What Makes a Binder Better Against a Sigma-54 Factor Interaction Domain Protein

The target is the Sigma-54 factor interaction domain-containing protein from Acidobacteriota, and the binder is a minibinder of 81 residues.

Target sequence: MKHLLETISERRVDVERFRSSCRRLAASRLPVNLYSARAQAQRRAATLLHGLSGRASLWEELDGRQLADDERGDRASLLLGGATGGVALPIKHGIGLLAAAGTGTLFITNIEKLSPAAQRVLTRIVETGRYTPVGDPFPRPVACRIITVTQRPLVRLVPHFIVEWNLAQTLGSISLAAERVIEALKEEELLESHPSRFAVAS

Starting binder sequence: DDDEEDDIEFFKSLIIDLYYELFLELAEKLIKKAGKGAINLVKKMLKAFDKLKKKGKYKEIVKVISKLYKILKKAREKAKK

A model of the two together, with the target as the first chain:
């Protein structure tokens, strides 16, 4: 009985710590990896972090499959943007997803599908906090927050060389179960999105 | 900033067993690639991992894994030739 009560008490403290740390995480710019077997939970947890961030509402998505067969990095302008003029690169995305996300969120799905070249580009972006649009001489700060989603923690993809360790460390050093994030933050979202709900009850 | 550092260490503590499993899997692959010569190195690195875990020094654990990963990557590249 005494040992069980101590275990329950320690578990309750851990839950409270997780909730408070998760709320602070929502407001931070730290990269986060959210994992769940359920894609719906992955997205729900990501939108909770985004909605509670207190920053711009901008939301851009990168599906890693868009850069899967990009061994030369020719499609890097999707992420980085391209400078106008001089190069036969398509400028179909203009400013690129990093710039389009602004101070909001870049949400990355299927990160395991990124080519090795695309993984190196993304790793460098996160490590330096800067990116250089294709054909542009001047680096720019990464202003957006990067959230990645996977079925399992991003580090679990490293032993099979699907994802490089440096990428897993830059984007997955904080890896959280999506369901746990949802439980920690769902009530906070309700309070912020429906303040009239408390006025009606009073 | 101290709250952010504390939160990072807390979140890493929640997945420390995943880091341990990652270490063991990388170590197993290295032993398969490099043979008996890698066993003493892996044992030494495992002892370092265990000491750092008890002290809660997760940044240093990441450095141990990084070193093991680099060694394995080099061994894998040699095997391709």

Nothing here was measured in a laboratory: the structures and the binding outcomes alike are computational predictions.

1. What happens if the binder's first helix gives up a charge near its beginning while its third helix gains one methyl group? The mutant is E4L + S66T. In the starting design, E4 rests on the target's L30, and S66 touches the target's W165 and hydrogen-bonds to it. The answer is a predicted gain, so both changes are carried forward and this mutant becomes the incumbent. L4 now sits against the target's S28, T66 keeps both its contact and its hydrogen bond with W165, and the neighbouring D3 reaches the target's R24. Perhaps the uncharged leucine suits this edge better than glutamate did, but the two changes came together and cannot be credited separately.

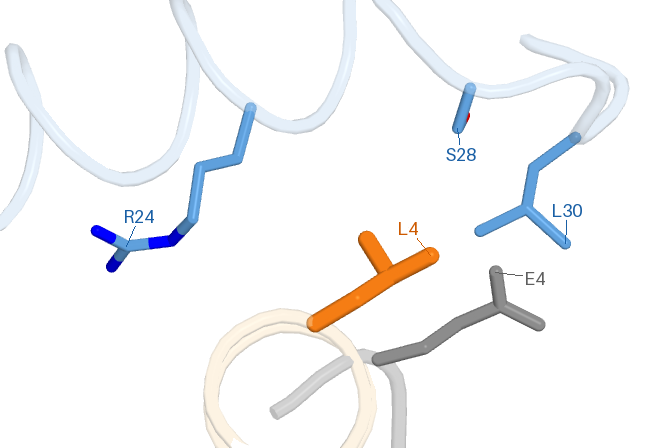
Close-up of E4L beside the target's R24, S28 and L30, with the old side chain in gray, the new one in orange and the target's residues in blue. These views use one predicted model apiece and draw its polar contacts as dashes; only those that persist from model to model count as bonds in the text.

2. Does a single hydroxyl group matter on a ring that already sits well? Consider F10Y + K12Q. F10 lies against the target's R17, F18 and S21, while K12 has no steady contact with the target at all. This mutant is predicted to bind more tightly than the incumbent and replaces it. Yet Y10 touches the same three residues as before, and Q12 still touches nothing steadily. The contacts therefore don't explain the gain, and we should resist inventing a bond to account for it.

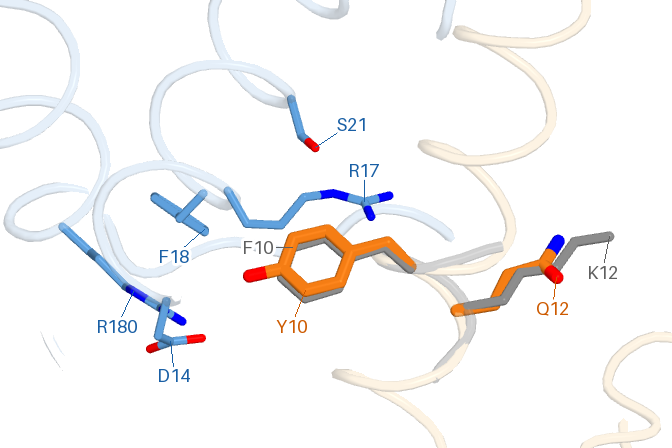
Close-up of F10Y and K12Q near the target's D14, R17, F18, S21 and R180.

3. How much does a negative charge count when it faces two arginines? Take D7S + T66I. The binder's D7 forms salt bridges with the target's R17 and R24 and hydrogen-bonds to S21; T66 holds W165 by contact and a hydrogen bond. Here we see a large predicted loss, and the incumbent stays. S7 keeps the hydrogen bond to S21 but neither salt bridge, and I66 still touches W165 without bonding to it. The likely reason is that serine has no charge to offer the arginines, though the lost bond at position 66 may share the blame.

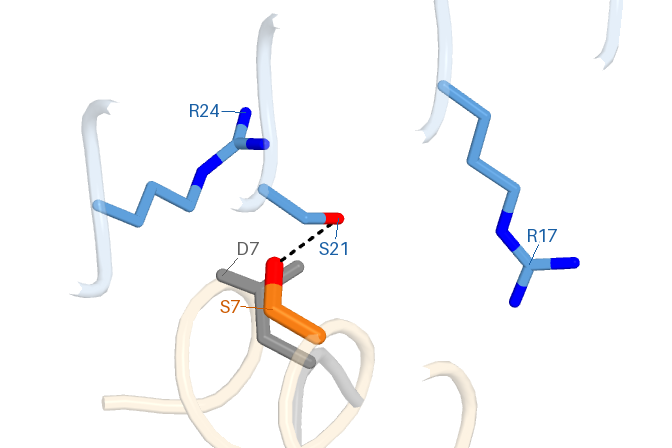
Close-up of D7S beside the target's R17, S21 and R24.

4. Can an acid be lengthened in one place and replaced by a greasy side chain in another? The mutant is D6E + E25L. D6 hydrogen-bonds to the target's R17 through its own backbone, and E25 rests on the target's P159. The prediction barely moves: this mutant is level with the incumbent, which stays in place. E6 keeps the backbone bond, as a change of side chain allows, and L25 still meets P159. Elsewhere L26 loses P159 and K73 loses F161, apparently at little cost.

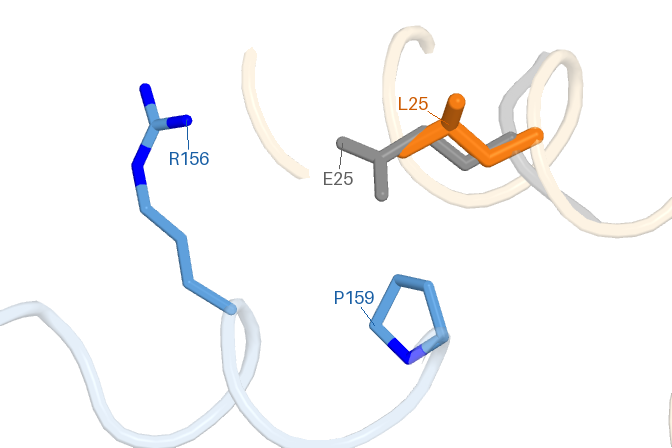
Close-up of E25L beside the target's R156 and P159.

5. What if a tyrosine in the middle of the third helix's contact surface becomes a lysine? In E25F + Y69K, E25 starts out against P159, and Y69 touches the target's V158, F161 and W165 while hydrogen-bonding to E164. The mutant is predicted to bind more weakly, and the incumbent is kept. F25 still reaches P159, but K69 keeps only W165, and L26 and K29 both lose P159. A plausible reading is that lysine, having no aromatic ring, cannot cover the greasy patch that tyrosine covers. Its positive charge might have paired with E164, but no such pairing is modelled.

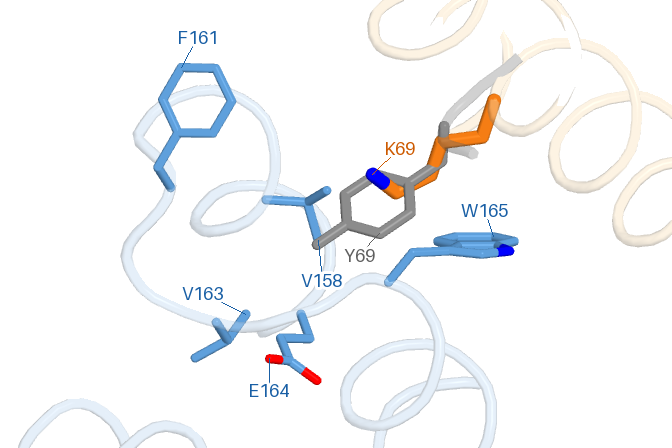
Close-up of Y69K beside the target's V158, F161, V163, E164 and W165.

6. If greasy contacts are useful, is more grease always better? Try K29I + I65F. K29 lies against P159, and I65 lies against W165. The predicted loss is large, and the incumbent holds. I29 only grazes P159, while F65 does stay on W165. Around them the first helix resettles: L22 drops V158 and W165 and turns up against R156, and I15 loses S173. Phenylalanine is bulkier than isoleucine, so it may crowd its neighbours, but the loss could equally come from position 29.

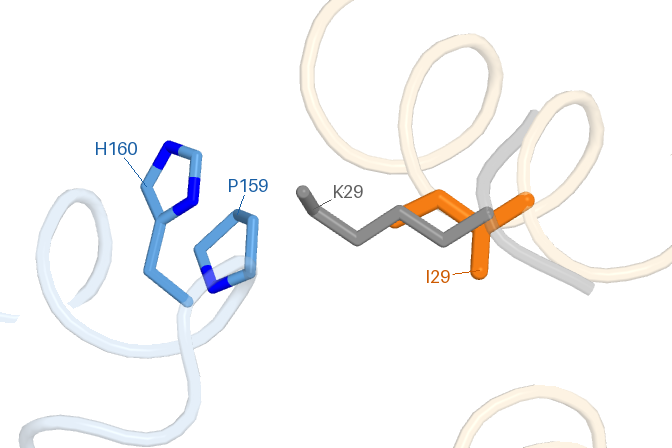
Close-up of K29I beside the target's P159 and H160.

7. Then what about going smaller at position 65, with a different positive charge at 69? The mutant is I65A + Y69R, altering the residue that rests on W165 and the one that spans V158, F161 and W165 with a hydrogen bond to E164. Again it is predicted to bind far more weakly, and the incumbent remains. R69 retains all three contacts but not the hydrogen bond, and A65 hardly meets W165. K73 also loses its salt bridge with E164, although Y19 gains a hydrogen bond to the target's Q169. Alanine is probably too small to fill the space beside the tryptophan.

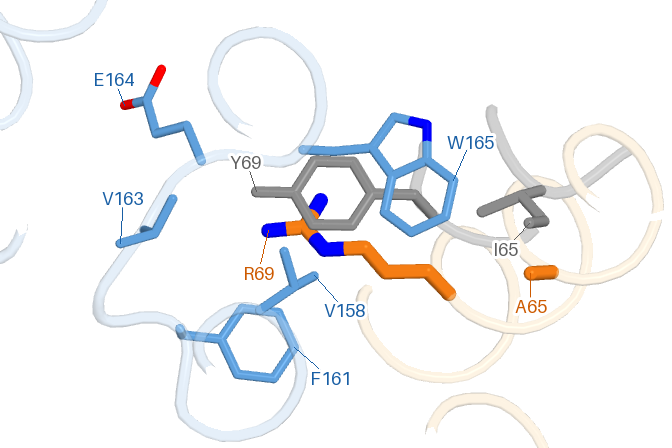
Close-up of Y69R and I65A beside the target's V158, F161, V163, E164 and W165.

8. Can histidine stand in for tyrosine at 69, and can position 10 do without its hydroxyl? The mutant Y10F + Y69H asks both. Y10 touches R17, F18 and S21; Y69 has its three contacts and its bond to E164. The result is a predicted loss, so neither change is kept. F10 touches just what Y10 did, whereas H69 keeps only W165 and loses E164. The contacts point towards position 69, where the smaller ring may not reach as far, but the pairing leaves position 10 under suspicion too.

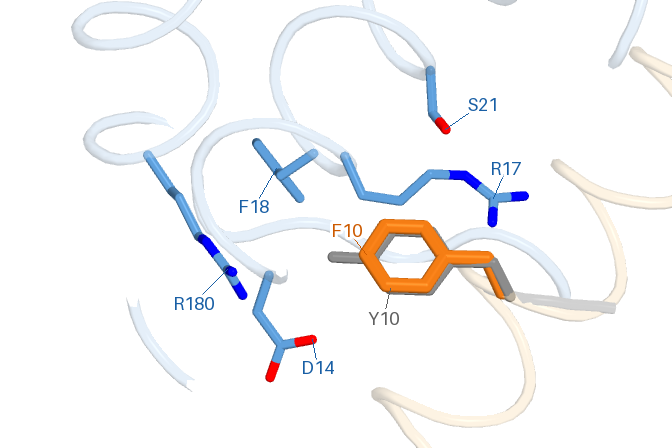
Close-up of Y10F beside the target's D14, R17, F18, S21 and R180.

9. What if two neighbours near R17 change at once? In D6N + Y10H, D6 supplies the backbone hydrogen bond to R17, and Y10 covers R17, F18 and S21. Surprisingly, perhaps, the predicted binding is about the same, and the incumbent stays. N6 has no steady contact, H10 keeps only R17, and L14 lets go of F18. So several contacts vanish without a visible penalty, and the contact list doesn't tell us why.

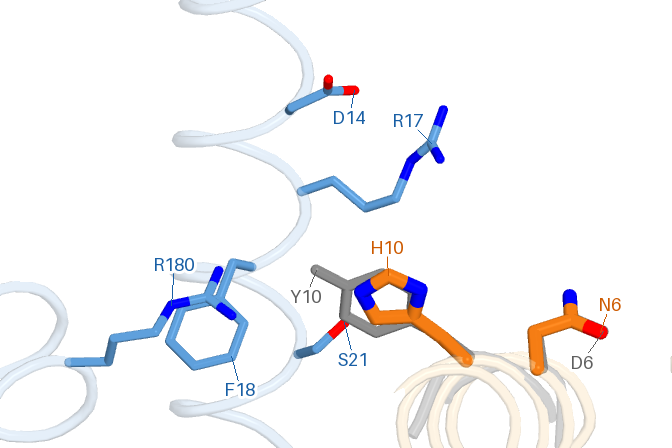
Close-up of Y10H and D6N beside the target's D14, R17, F18, S21 and R180.

10. Suppose a leucine and a tyrosine, one on each helix, trade characters: L22Y + Y69L. L22 nestles against V158, P159 and W165, and Y69 has the contacts we know. The outcome is a large predicted loss, with the incumbent unchanged. Y22 keeps all three of its contacts, but L69 holds only W165. L26 and K29 lose P159 and L72 loses F161, while Y58 newly touches S173. Leucine cannot hydrogen-bond to E164 through its side chain, which may be part of the cost; the larger tyrosine at 22 may be another part.

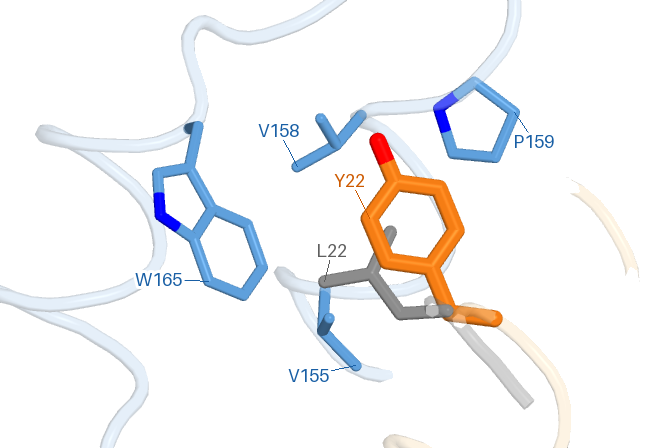
Close-up of L22Y beside the target's V155, V158, P159 and W165.

11. Could a new aromatic ring nearby make up for one removed at 69? In Y69I + R76F, Y69 gives up its place on V158, F161, W165 and E164, and R76, which rests on F161, becomes a phenylalanine. The mutant is predicted to bind more weakly, and the incumbent survives. F76 does sit on F161, ring near ring, but I69 touches only W165. K73 loses its salt bridge too, so E164 is left without either of its partners, a likely contributor to the loss.

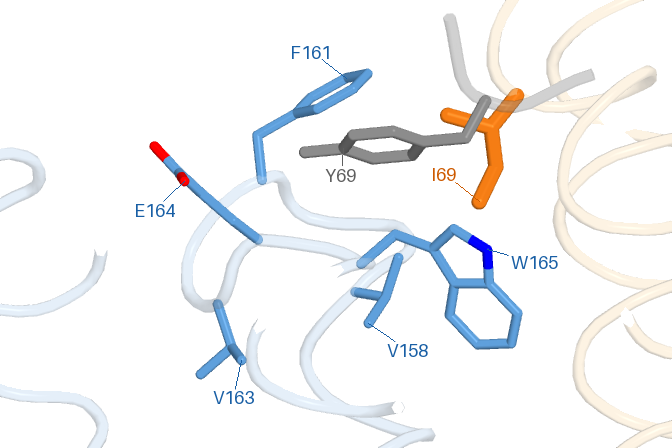
Close-up of Y69I beside the target's V158, F161, V163, E164 and W165.

12. What does a proline do in the middle of a helix? The mutant is E21P + K29D. E21 only grazes the target's R156 in the incumbent, and K29 rests on P159. The prediction is a loss, and the incumbent stands. P21 grazes R156 just as before, while D29 has only fleeting contact with P159 and F161. Since proline generally disturbs a helix when placed within it, the damage may lie in the binder's own shape, though the weakened contact at 29 can't be excluded.

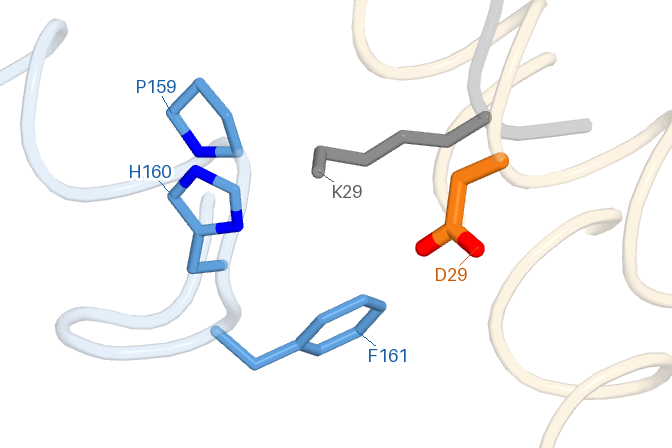
Close-up of K29D beside the target's P159, H160 and F161.

13. And a proline at the very start of the helix, together with a more flexible greasy side chain further along? That is D2P + L14M. D2 has no steady contact with the target, and L14 lies against F18. This time there is a predicted gain, and the mutant becomes the new incumbent with both changes. P2 still touches nothing steadily, M14 stays on F18, and K73 even loses F161. The contacts don't account for the improvement. Proline is often well tolerated in the first turn of a helix, which at least fits the result.

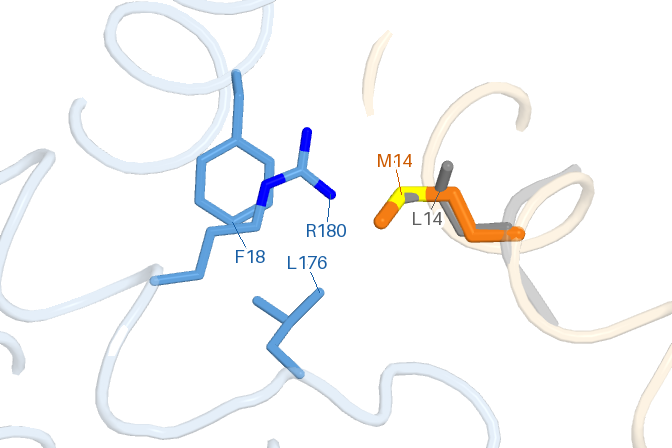
Close-up of L14M beside the target's F18, L176 and R180.

14. Do more contacts mean better binding? I15M + V62W is a good test. I15 touches S173, and V62 touches W165 and Q169. Both new side chains reach further: M15 meets S173, I174 and S175, and W62 adds S173 to its two old contacts. Nevertheless, this mutant is predicted to bind more weakly, and the incumbent stays. Y19 loses V155 and W165, and L22 loses V155. The added bulk may be displacing neighbours that already fit.

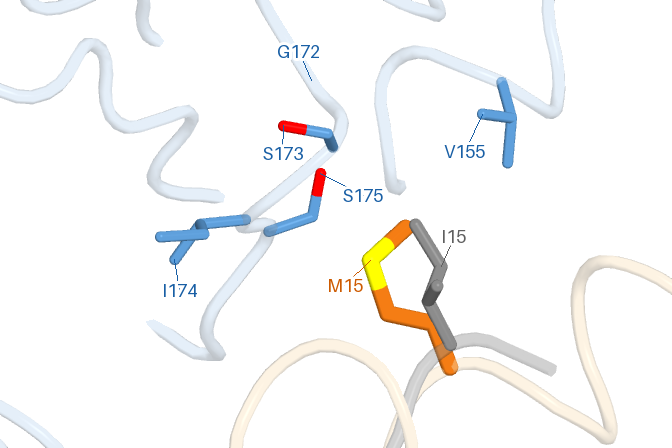
Close-up of I15M beside the target's V155, G172, S173, I174 and S175.

15. How well does leucine replace a phenylalanine with many contacts? In F11L + M14Q, F11 touches F18, S21, L25, I174 and L176, and M14 touches F18. We find a predicted loss, and the incumbent is retained. L11 no longer reaches L25 or L176, and Q14 merely brushes R180. Y10 picks up a hydrogen bond to D14, which evidently doesn't compensate. A smaller side chain at 11 and a polar one at 14 both suit greasy surroundings less well, and either could be responsible.

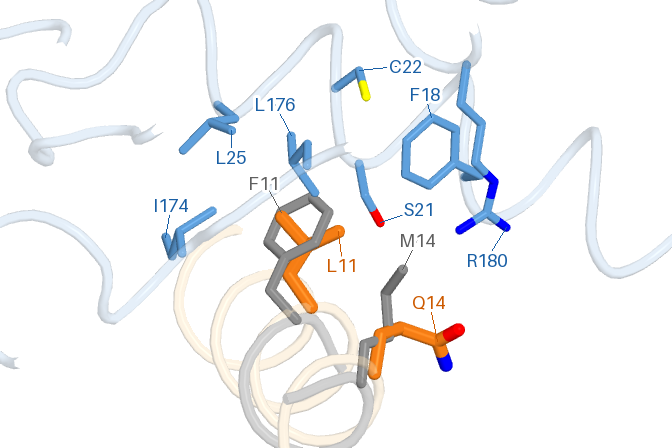
Close-up of F11L and M14Q beside the target's F18, S21, C22, L25, I174, L176 and R180.

16. Is the ring at position 10 needed at all? The mutant Y10S + E25K removes it from R17, F18 and S21, and reverses the charge of the residue on P159. The predicted binding is about the same, so the incumbent is not replaced. S10 has no steady contact, K25 still meets P159, and L4 gains R24. D6 loses its backbone bond to R17, and M14 loses F18. Once more the contacts suggest a cost that the prediction doesn't show.

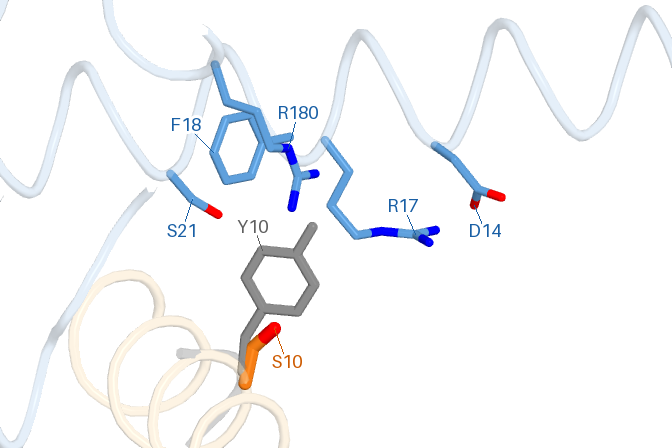
Close-up of Y10S beside the target's D14, R17, F18, S21 and R180.

17. Can a large ring replace the acid at 6 while a polar side chain replaces the isoleucine at 15? With D6W + I15T, the starting points are a backbone hydrogen bond to R17 and a contact with S173. Prediction puts the mutant on a par with the incumbent, which remains. W6 lies against R17, and T15 stays on S173 while its side chain hydrogen-bonds to that residue's backbone. Against this, L18 loses V155 and E21 loses its salt bridge with R156. Gains and losses may simply offset one another.

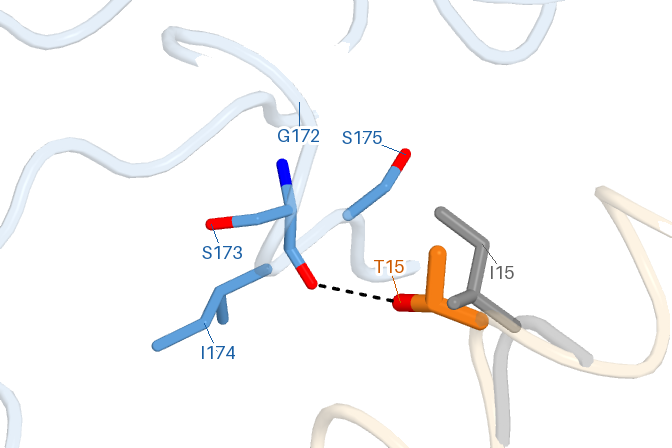
Close-up of I15T beside the target's G172, S173, I174 and S175.

18. What if the positive charges near E164 are taken away? In K73Q + R76E, K73 gives up a salt bridge with E164, and R76, resting on F161, turns negative. The mutant is predicted to bind more weakly, and the incumbent keeps its place. Q73 just skims F161, E76 still rests on F161, and Y69 loses its hydrogen bond to E164. An acidic target residue would be expected to favor positive neighbours over neutral or negative ones, which fits what we see.

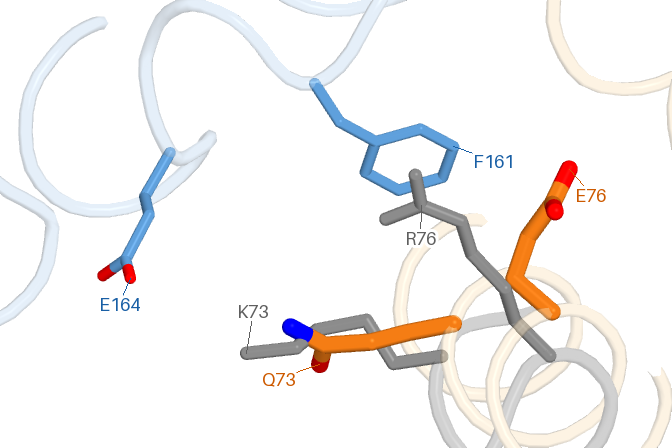
Close-up of K73Q and R76E beside the target's F161 and E164.

The best design is therefore the mutant from the thirteenth question, which carries D2P, E4L, F10Y, K12Q, L14M and S66T. It is predicted to bind far more tightly than the starting design.

Final binder sequence: DPDLEDDIEYFQSMIIDLYYELFLELAEKLIKKAGKGAINLVKKMLKAFDKLKKKGKYKEIVKVITKLYKILKKAREKAKK

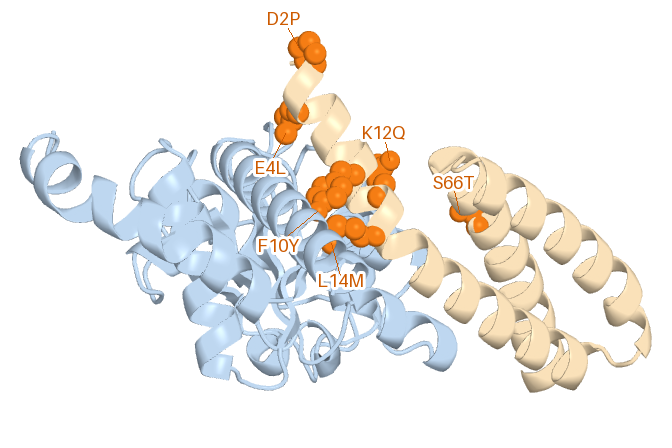
The whole final complex, with the target in pale blue, the binder in pale orange and the side chains that differ from the start as orange spheres.

So what does this target want from a binder? The predictions favor two helices with different duties. On the first, position 7 appears to want an acid facing the target's R17 and R24, and position 11 a large aromatic reaching F18, L25, I174 and L176. Position 14 favors a greasy side chain, and position 22 is best left as leucine. On the third helix, position 69 gives the most consistent lesson: lysine, arginine, histidine, leucine and isoleucine all accompany predicted losses, so tyrosine, with both its ring and its hydrogen bond to E164, is the one to keep. Beside it, position 65 favors isoleucine over something smaller or bulkier, position 66 favors threonine, and position 73 favors a positive charge facing E164.

Other places are more forgiving. Position 6 accepts glutamate, asparagine or tryptophan with little predicted change, and position 10 can become histidine or serine at no clear cost, even though tyrosine is in the best design. Position 25 tolerates leucine or lysine.

The predictions advise against neutralizing D7, trimming the side chain that meets W165, putting proline in the middle of the first helix, or adding bulk just to collect contacts. Keep some doubt, however. Every mutant carries two changes, so most of these lessons rest on pairs, and only position 69, seen with five different partners, comes close to standing on its own.